Biochemist: The target is bacterial coenzyme PQQ synthesis protein D (PqqD): MSKPLLNKDFVLRKVCGLNVVLPTGANVKDFGGALNLNDTGALIYEQLQAGKTVEETVSALVAAYDVTPETALADVQETIESLREAGVVA

The starting minibinder is: SRARAVVWRDPATGLVVVGAEGEAFAIEADSEEEARRLLEEFLAEIEQIDDPEIREFARRLFTEMFRRYIEALRRAAR

Folding the sequences together gives this model.
Amino acid sequence: MSKPLLNKDFVLRKVCGLNVVLPTGANVKDFGGALNLNDTGALIYEQLQAGKTVEETVSALVAAYDVTPETALADVQETIESLREAGVVA
Amino acid sequence: SRARAVVWRDPATGLVVVGAEGEAFAIEADSEEEARRLLEEFLAEIEQIDDPEIREFARRLFTEMFRRYIEALRRAAR
Repeated sequence: MSKPLLNKDFVLRKVCGLNVVLPTGANVKDFGGALNLNDTGALIYEQLQAGKTVEETVSALVAAYDVTPETALADVQETIESLREAGVVA
Repeated sequence: SRARAVVWRDPATGLVVVGAEGEAFAIEADSEEEARRLLEEFLAEIEQIDDPEIREFARRLFTEMFRRYIEALRRAAR
């Protein structure tokens, strides 16, 4: 059971329909940018922010989008890796 | 329908702009005038952010993003 940890110095905001992850606190100076997530990515981010496991996050996607658990797992894993590469997830 | 993030760093300003692969932010404007109106809408929403550091950061980011978008529109119009 895996519980990815979001870096606390980022926030997700919706601005004119866009899901934007913005740096806060210590990350403002060093990050120098933002992430744009589609709606699936934003749901994943929200689950991780609420402390959900990968398995719980997959269940949320299946419920929200009527996709197979296998497809949802792939989406969750790819999103987590993208967030990790950007420094948003440890 | 995979979630994606693409990181791009602007060497001229040091600002990192991130969007979906092969797609920038989902902004639809066919003219410089329309793009400027959209920027005003983004800035108005940004002003509602209560954290001043986040607000200032978002203001700079979206202003620069739209400046580049408008320049691209100008180039296409020539």

Structural biologist: All structures and binding outcomes here are computed predictions, not measurements.

Biochemist: With E to A at position 41 and F to I at 42, is the binder stronger?

Structural biologist: No, it is predicted to be equivalent, so the start remains our reference. In the first helix, position 41 only grazes target C16 either way. I42 loses target L18 but keeps V15 and C16, so a smaller hydrophobic residue seems tolerable.

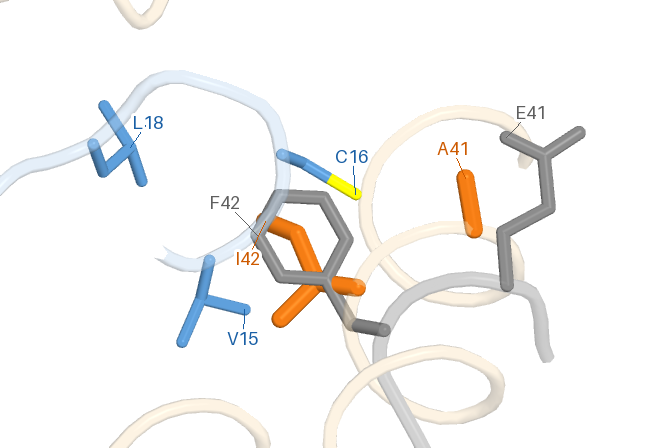
F to I at 42 and E to A at 41 beside V15, C16 and L18, with old side chains gray, new ones orange and target residues blue. These views use one predicted model apiece and draw its polar contacts as dashes; the text counts only contacts that most of the models share.

Biochemist: Does it attach better with E to F at position 45 and F to I at 57?

Structural biologist: No, less well in the model, with no reliable placement. The swaps remove E45's hydrogen bond to the target's C16 backbone and the ring lying against target L22, P23 and G33. Either could matter.

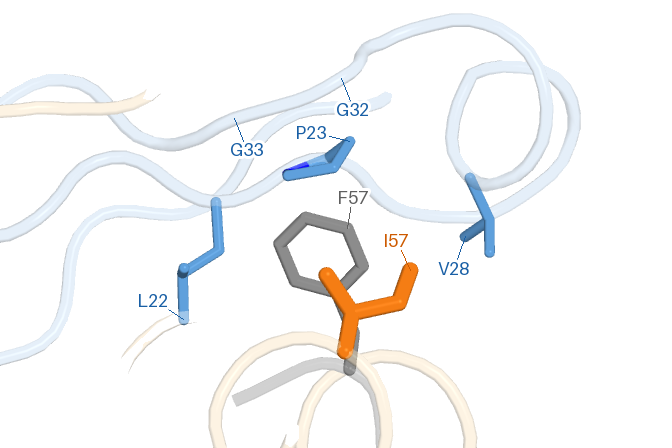
F to I at 57, with target L22, P23, V28, G32 and G33.

Biochemist: Would F to D at position 42 hurt?

Structural biologist: Yes, it's predicted to hurt, leaving the binding arrangement uncertain. Target V15, C16 and L18 form a greasy patch, probably a costly place to bury a carboxylate.

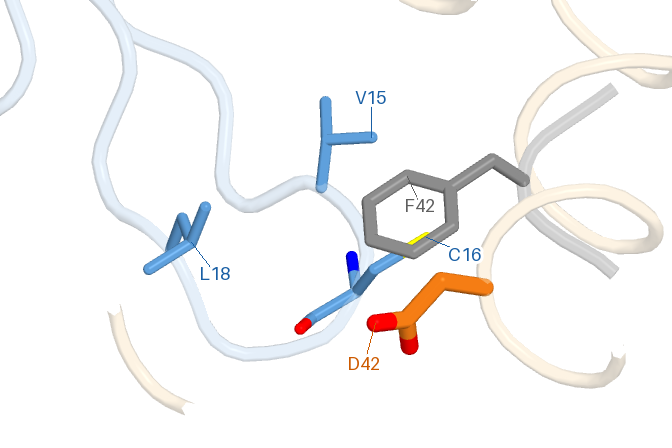
F to D at 42, with target V15, C16 and L18.

Biochemist: Could G to L at position 19 and F to G at 42 tighten the hold?

Structural biologist: No, the predicted hold is looser, again without a dependable pose. Glycine leaves nothing to cover that patch, though replacing G19, which skims target N36, may also disturb its loop.

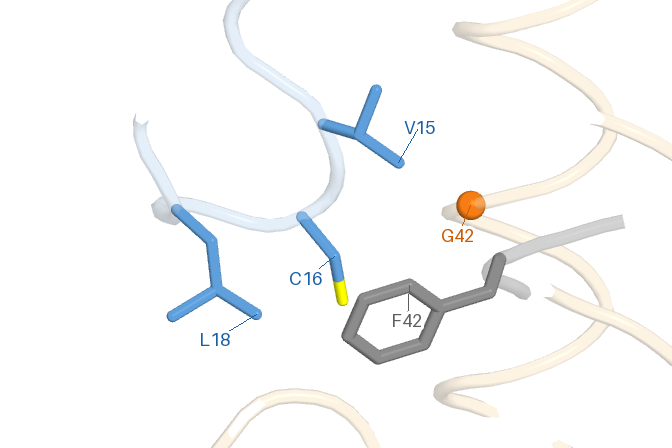
F to G at 42, with target V15, C16 and L18.

Biochemist: Is binding worse after A to G at position 26 and F to Y at 57?

Structural biologist: No, it is predicted to be better, and this variant becomes the reference. Y57, in the second helix, keeps the ring's contacts, adds target V28 and hydrogen-bonds to the G33 backbone. That plausibly helps, but G26, brushing target N36 instead of L18, could contribute.

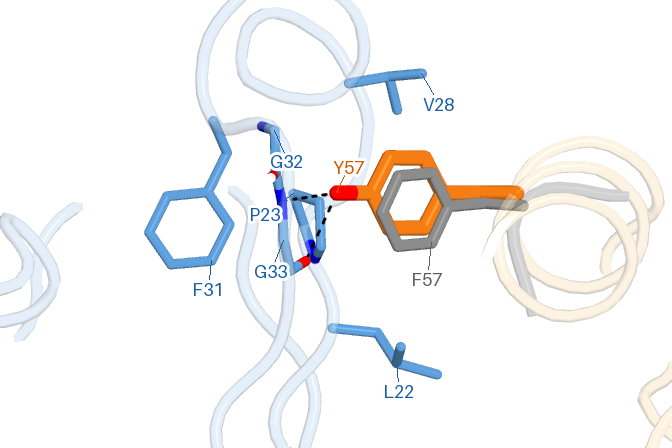
F to Y at 57, with target L22, P23, V28, F31, G32 and G33.

Biochemist: Does I to F at position 49 make a stronger binder?

Structural biologist: Yes, stronger by prediction, and we keep it. This loop isoleucine has no lasting contact, whereas phenylalanine reaches target R13 and V15. A flat ring can lie against both arginine and valine, which likely explains the gain.

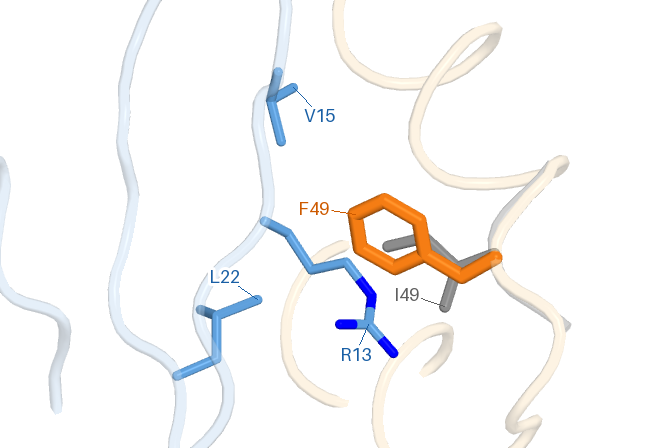
I to F at 49, with target R13, V15 and L22.

Biochemist: Does it attach better with A to S at position 5 and I to F at 54?

Structural biologist: No, far less well in the model. S5 turns a glancing contact with target S82 into a hydrogen bond. In the second helix, I54 rests on target V11 and T24, and F54 on V11, R13 and L22. But the binder shifts, losing E53's hydrogen bond to target G25 and Y57's packing against G33. The ring may be too bulky.

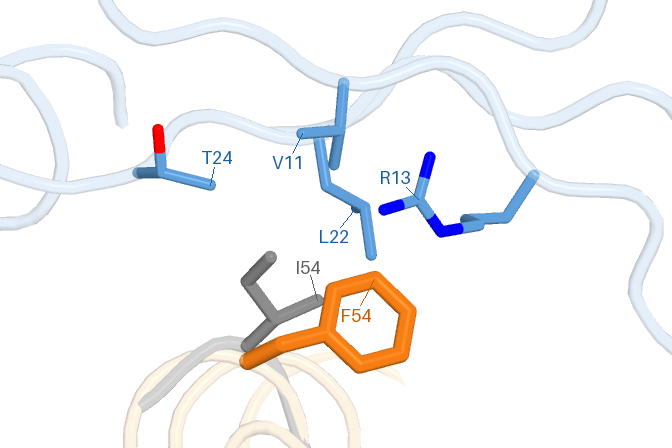
I to F at 54, with target V11, R13, L22 and T24.

Biochemist: Would L to A at position 15 and I to R at 54 hurt?

Structural biologist: Yes, they're predicted to hurt. Position 15 stays marginal beside target G32. R54 reaches target V11, R13 and L22, but its positive charge near R13 suggests repulsion. Binder E53's hydrogen bond also disappears.

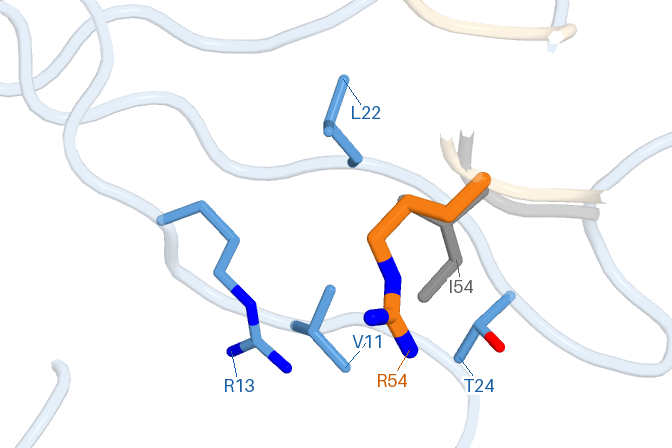
I to R at 54, with target V11, R13, L22 and T24.

Biochemist: Could R to W at position 4 and F to N at 25 tighten the hold?

Structural biologist: No, the computed hold stays similar, so neither is kept. W4 settles against target N36, which R4 only brushes. N25 gives up packing there but retains the backbone hydrogen bond, so the changes may offset each other.

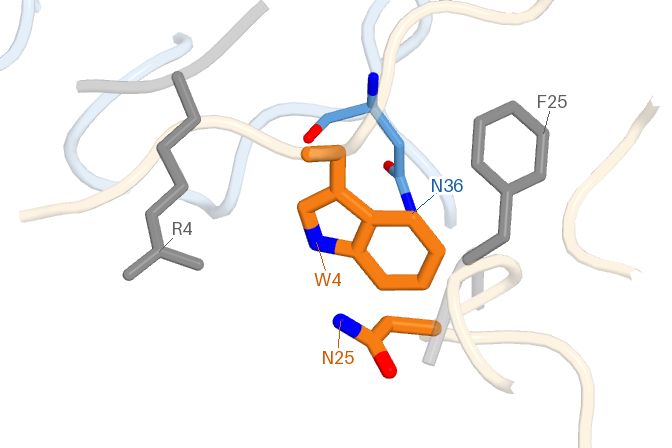
R to W at 4 and F to N at 25, with target N36, the old binder overlaid on the new pose.

Biochemist: Is binding worse after R to P at position 2 and E to R at 28?

Structural biologist: No, it improves in the prediction, and both swaps carry forward. Neither new loop residue holds the target steadily, and R2's hydrogen bond to target N38 goes. Binder F49 gains target L22, but the contacts offer little explanation.

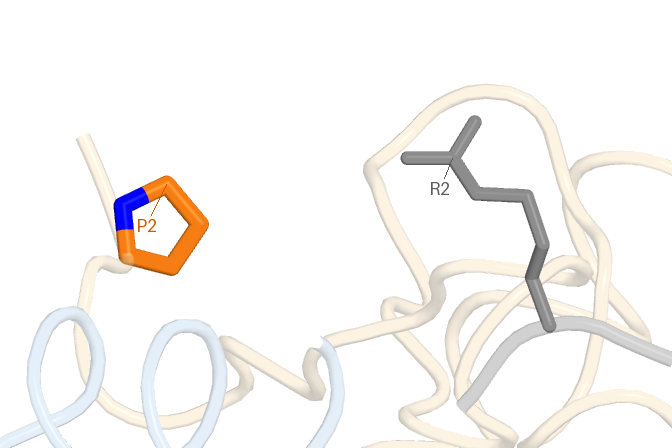
R to P at 2, the old binder overlaid on the new pose, with no target residue near enough to draw.

Biochemist: Does D to M at position 10 make a stronger binder?

Structural biologist: No, the prediction is equivalent, so the reference stands. Neither residue at this strand position engages the target consistently, and binder F49 loses target L22.

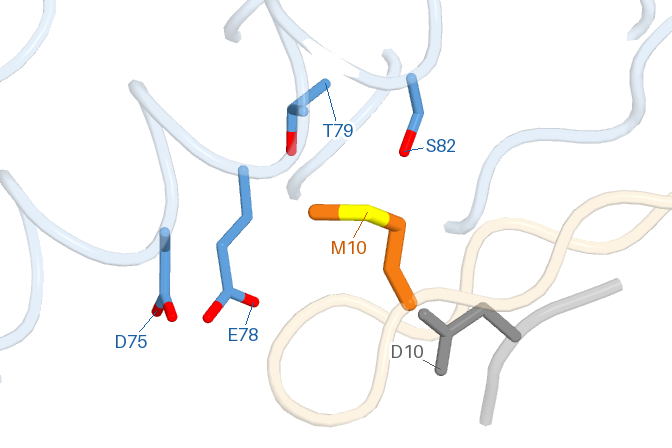
D to M at 10, with target D75, E78, T79 and S82, the old binder overlaid on the new pose.

Biochemist: Does it attach better with V to T at position 16 and E to A at 41?

Structural biologist: No, about as before in the model, and we keep neither. T16 gains a backbone hydrogen bond with target G32, to no evident benefit, while position 41 stays peripheral to target C16.

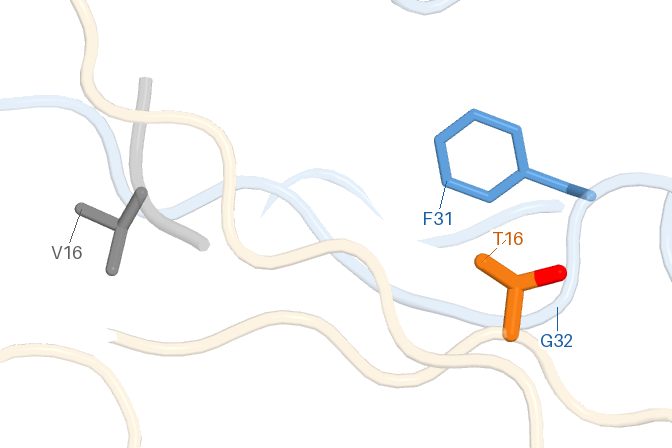
V to T at 16, with target F31 and G32, the old binder overlaid on the new pose.

Biochemist: Would F to T at position 25 and I to F at 54 hurt?

Structural biologist: Yes, they're predicted to hurt badly, and the binder moves. In this reference F25 covers target L18, V20, A34, L35 and N36, while T25 meets only N38. F54 trades target T24 for L22. Both variants carrying F54 fare far worse, making it suspect, though neither isolates it.

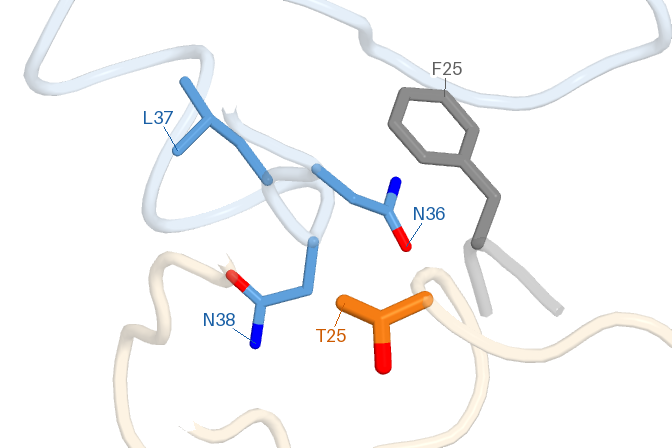
F to T at 25, with target N36, L37 and N38, the old binder overlaid on the new pose.

Biochemist: Could A to F at position 58 and L to M at 61 tighten the hold?

Structural biologist: No, the modelled hold is much looser. A58 only skims target L22, whereas F58 presses against V15, V20 and L22. M61 keeps target A34 but loses G33. The binder shifts, and its F25, I27 and F49 lose contacts, perhaps because the new ring wedges the second helix away.

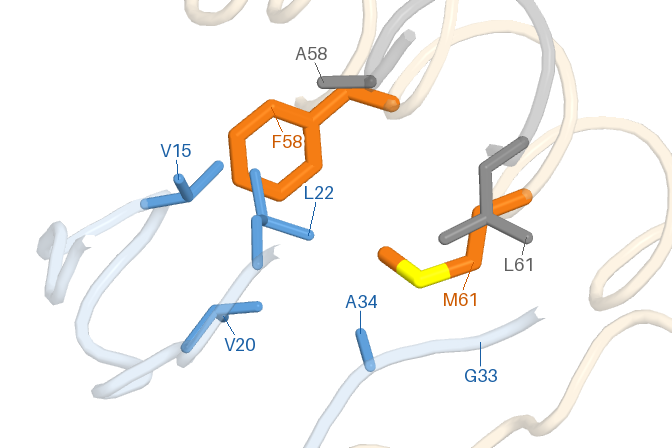
L to M at 61 and A to F at 58, with target V15, V20, L22, G33 and A34.

Biochemist: Is binding worse after D to M at position 10 and I to L at 54?

Structural biologist: No, predicted binding is better, giving a new reference. L54 leaves target T24 and nestles against V11, R13 and L22. The binder resettles, with M10 pairing backbones with target A34 and R4 forming a salt bridge to target E78, although binder F25 loses some packing. Since M10 alone changes little, leucine probably makes the difference, possibly with its help. F54 and R54 can reach the same residues, so shape and charge seem to matter.

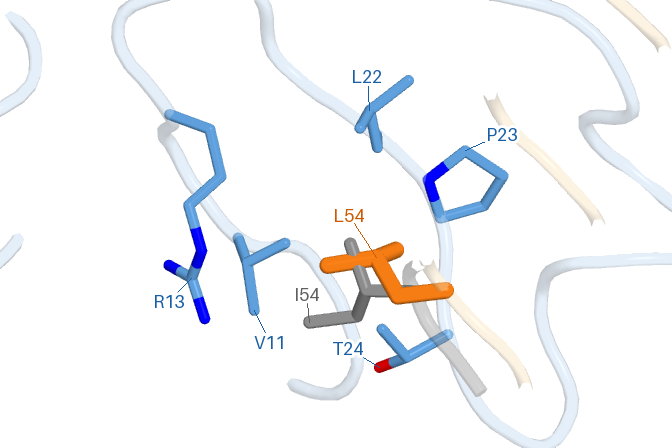
I to L at 54, with target V11, R13, L22, P23 and T24.

Biochemist: With A to V at position 5 and E to D at 45, is the binder stronger?

Structural biologist: No, weaker by prediction. A5 sits against target T40 and T79, its backbone bonded to D75, while the larger valine relocates to L35, L37 and S82. Binder R4's salt bridge and V6's backbone pairing with target N38 vanish. D45 preserves the contacts with target V15 and C16, but may still share the blame.

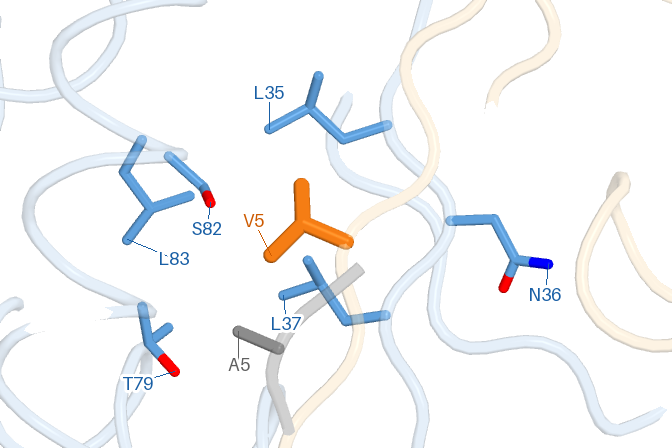
A to V at 5, with target L35, N36, L37, T79, S82 and L83, the old binder overlaid on the new pose.

Biochemist: Does it attach better with M to F at position 10?

Structural biologist: No, far less well in the model. Backbone pairing with target A34 gives way to a faint touch on G32, and the binder shifts, losing R4's salt bridge. The rigid ring may not fit this strand alignment as flexible methionine does.

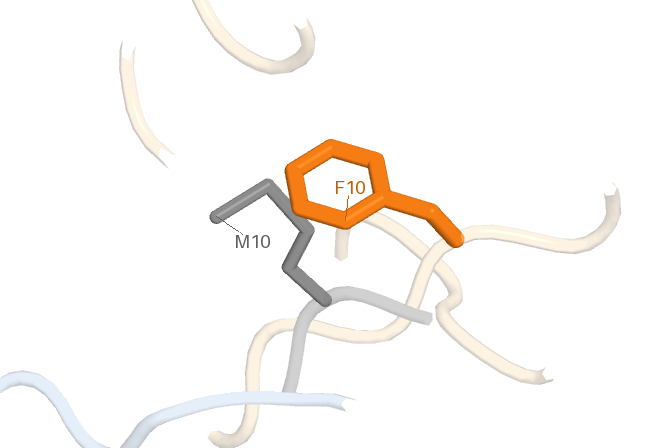
M to F at 10, the old binder overlaid on the new pose, with no target residue near enough to draw.

Biochemist: Would E to D at position 45 and E to R at 56 hurt?

Structural biologist: Yes, they're predicted to hurt. D45 still hydrogen-bonds to target C16 but here loses V15, perhaps through shorter reach. Position 56 makes no stable contact either way, though its charge reversal could matter.

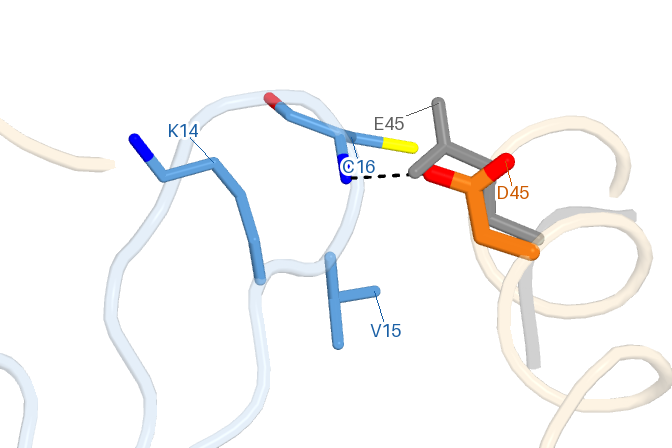
E to D at 45, with target K14, V15 and C16.

Biochemist: Which design is best overall?

Structural biologist: The one carrying P2, M10, G26, R28, F49, L54 and Y57. It is predicted to bind far better than the start, with a confidently modelled interface.

Its sequence is: SPARAVVWRMPATGLVVVGAEGEAFGIRADSEEEARRLLEEFLAEIEQFDDPELREYARRLFTEMFRRYIEALRRAAR

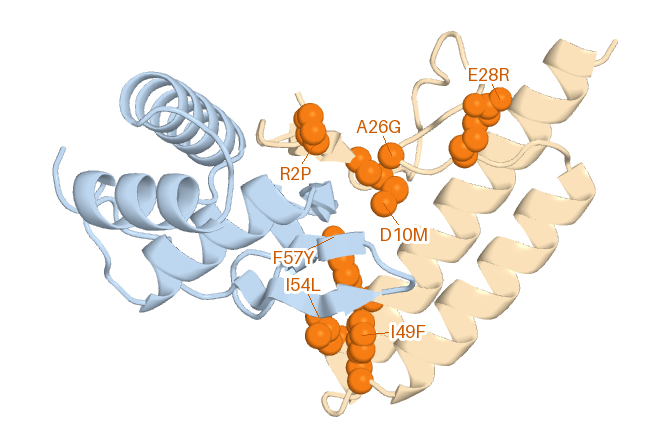
The final complex, target pale blue and binder pale orange, with side chains that differ from the start as orange spheres.

Biochemist: So what does this target want from a binder?

Structural biologist: The predictions favor a binder strand whose V6, W8 and M10 pair backbones with target N38, N36 and A34. Nearby, R4 supplies a positive charge for target E78, a small A5 fits against T40 and T79, and F25 covers A34 to N36.

They also favor a hydrophobic residue at 42 and glutamate at 45 against target V15 and C16, an aromatic ring at 49 beside R13, leucine at 54 between V11 and L22, and tyrosine at 57 bonding to the G33 backbone.

They disfavor aspartate at 42 and phenylalanine at 10. Less certainly, because those swaps come paired, avoid glycine at 42, phenylalanine at 54 or 58, arginine at 54, valine at 5 and aspartate at 45.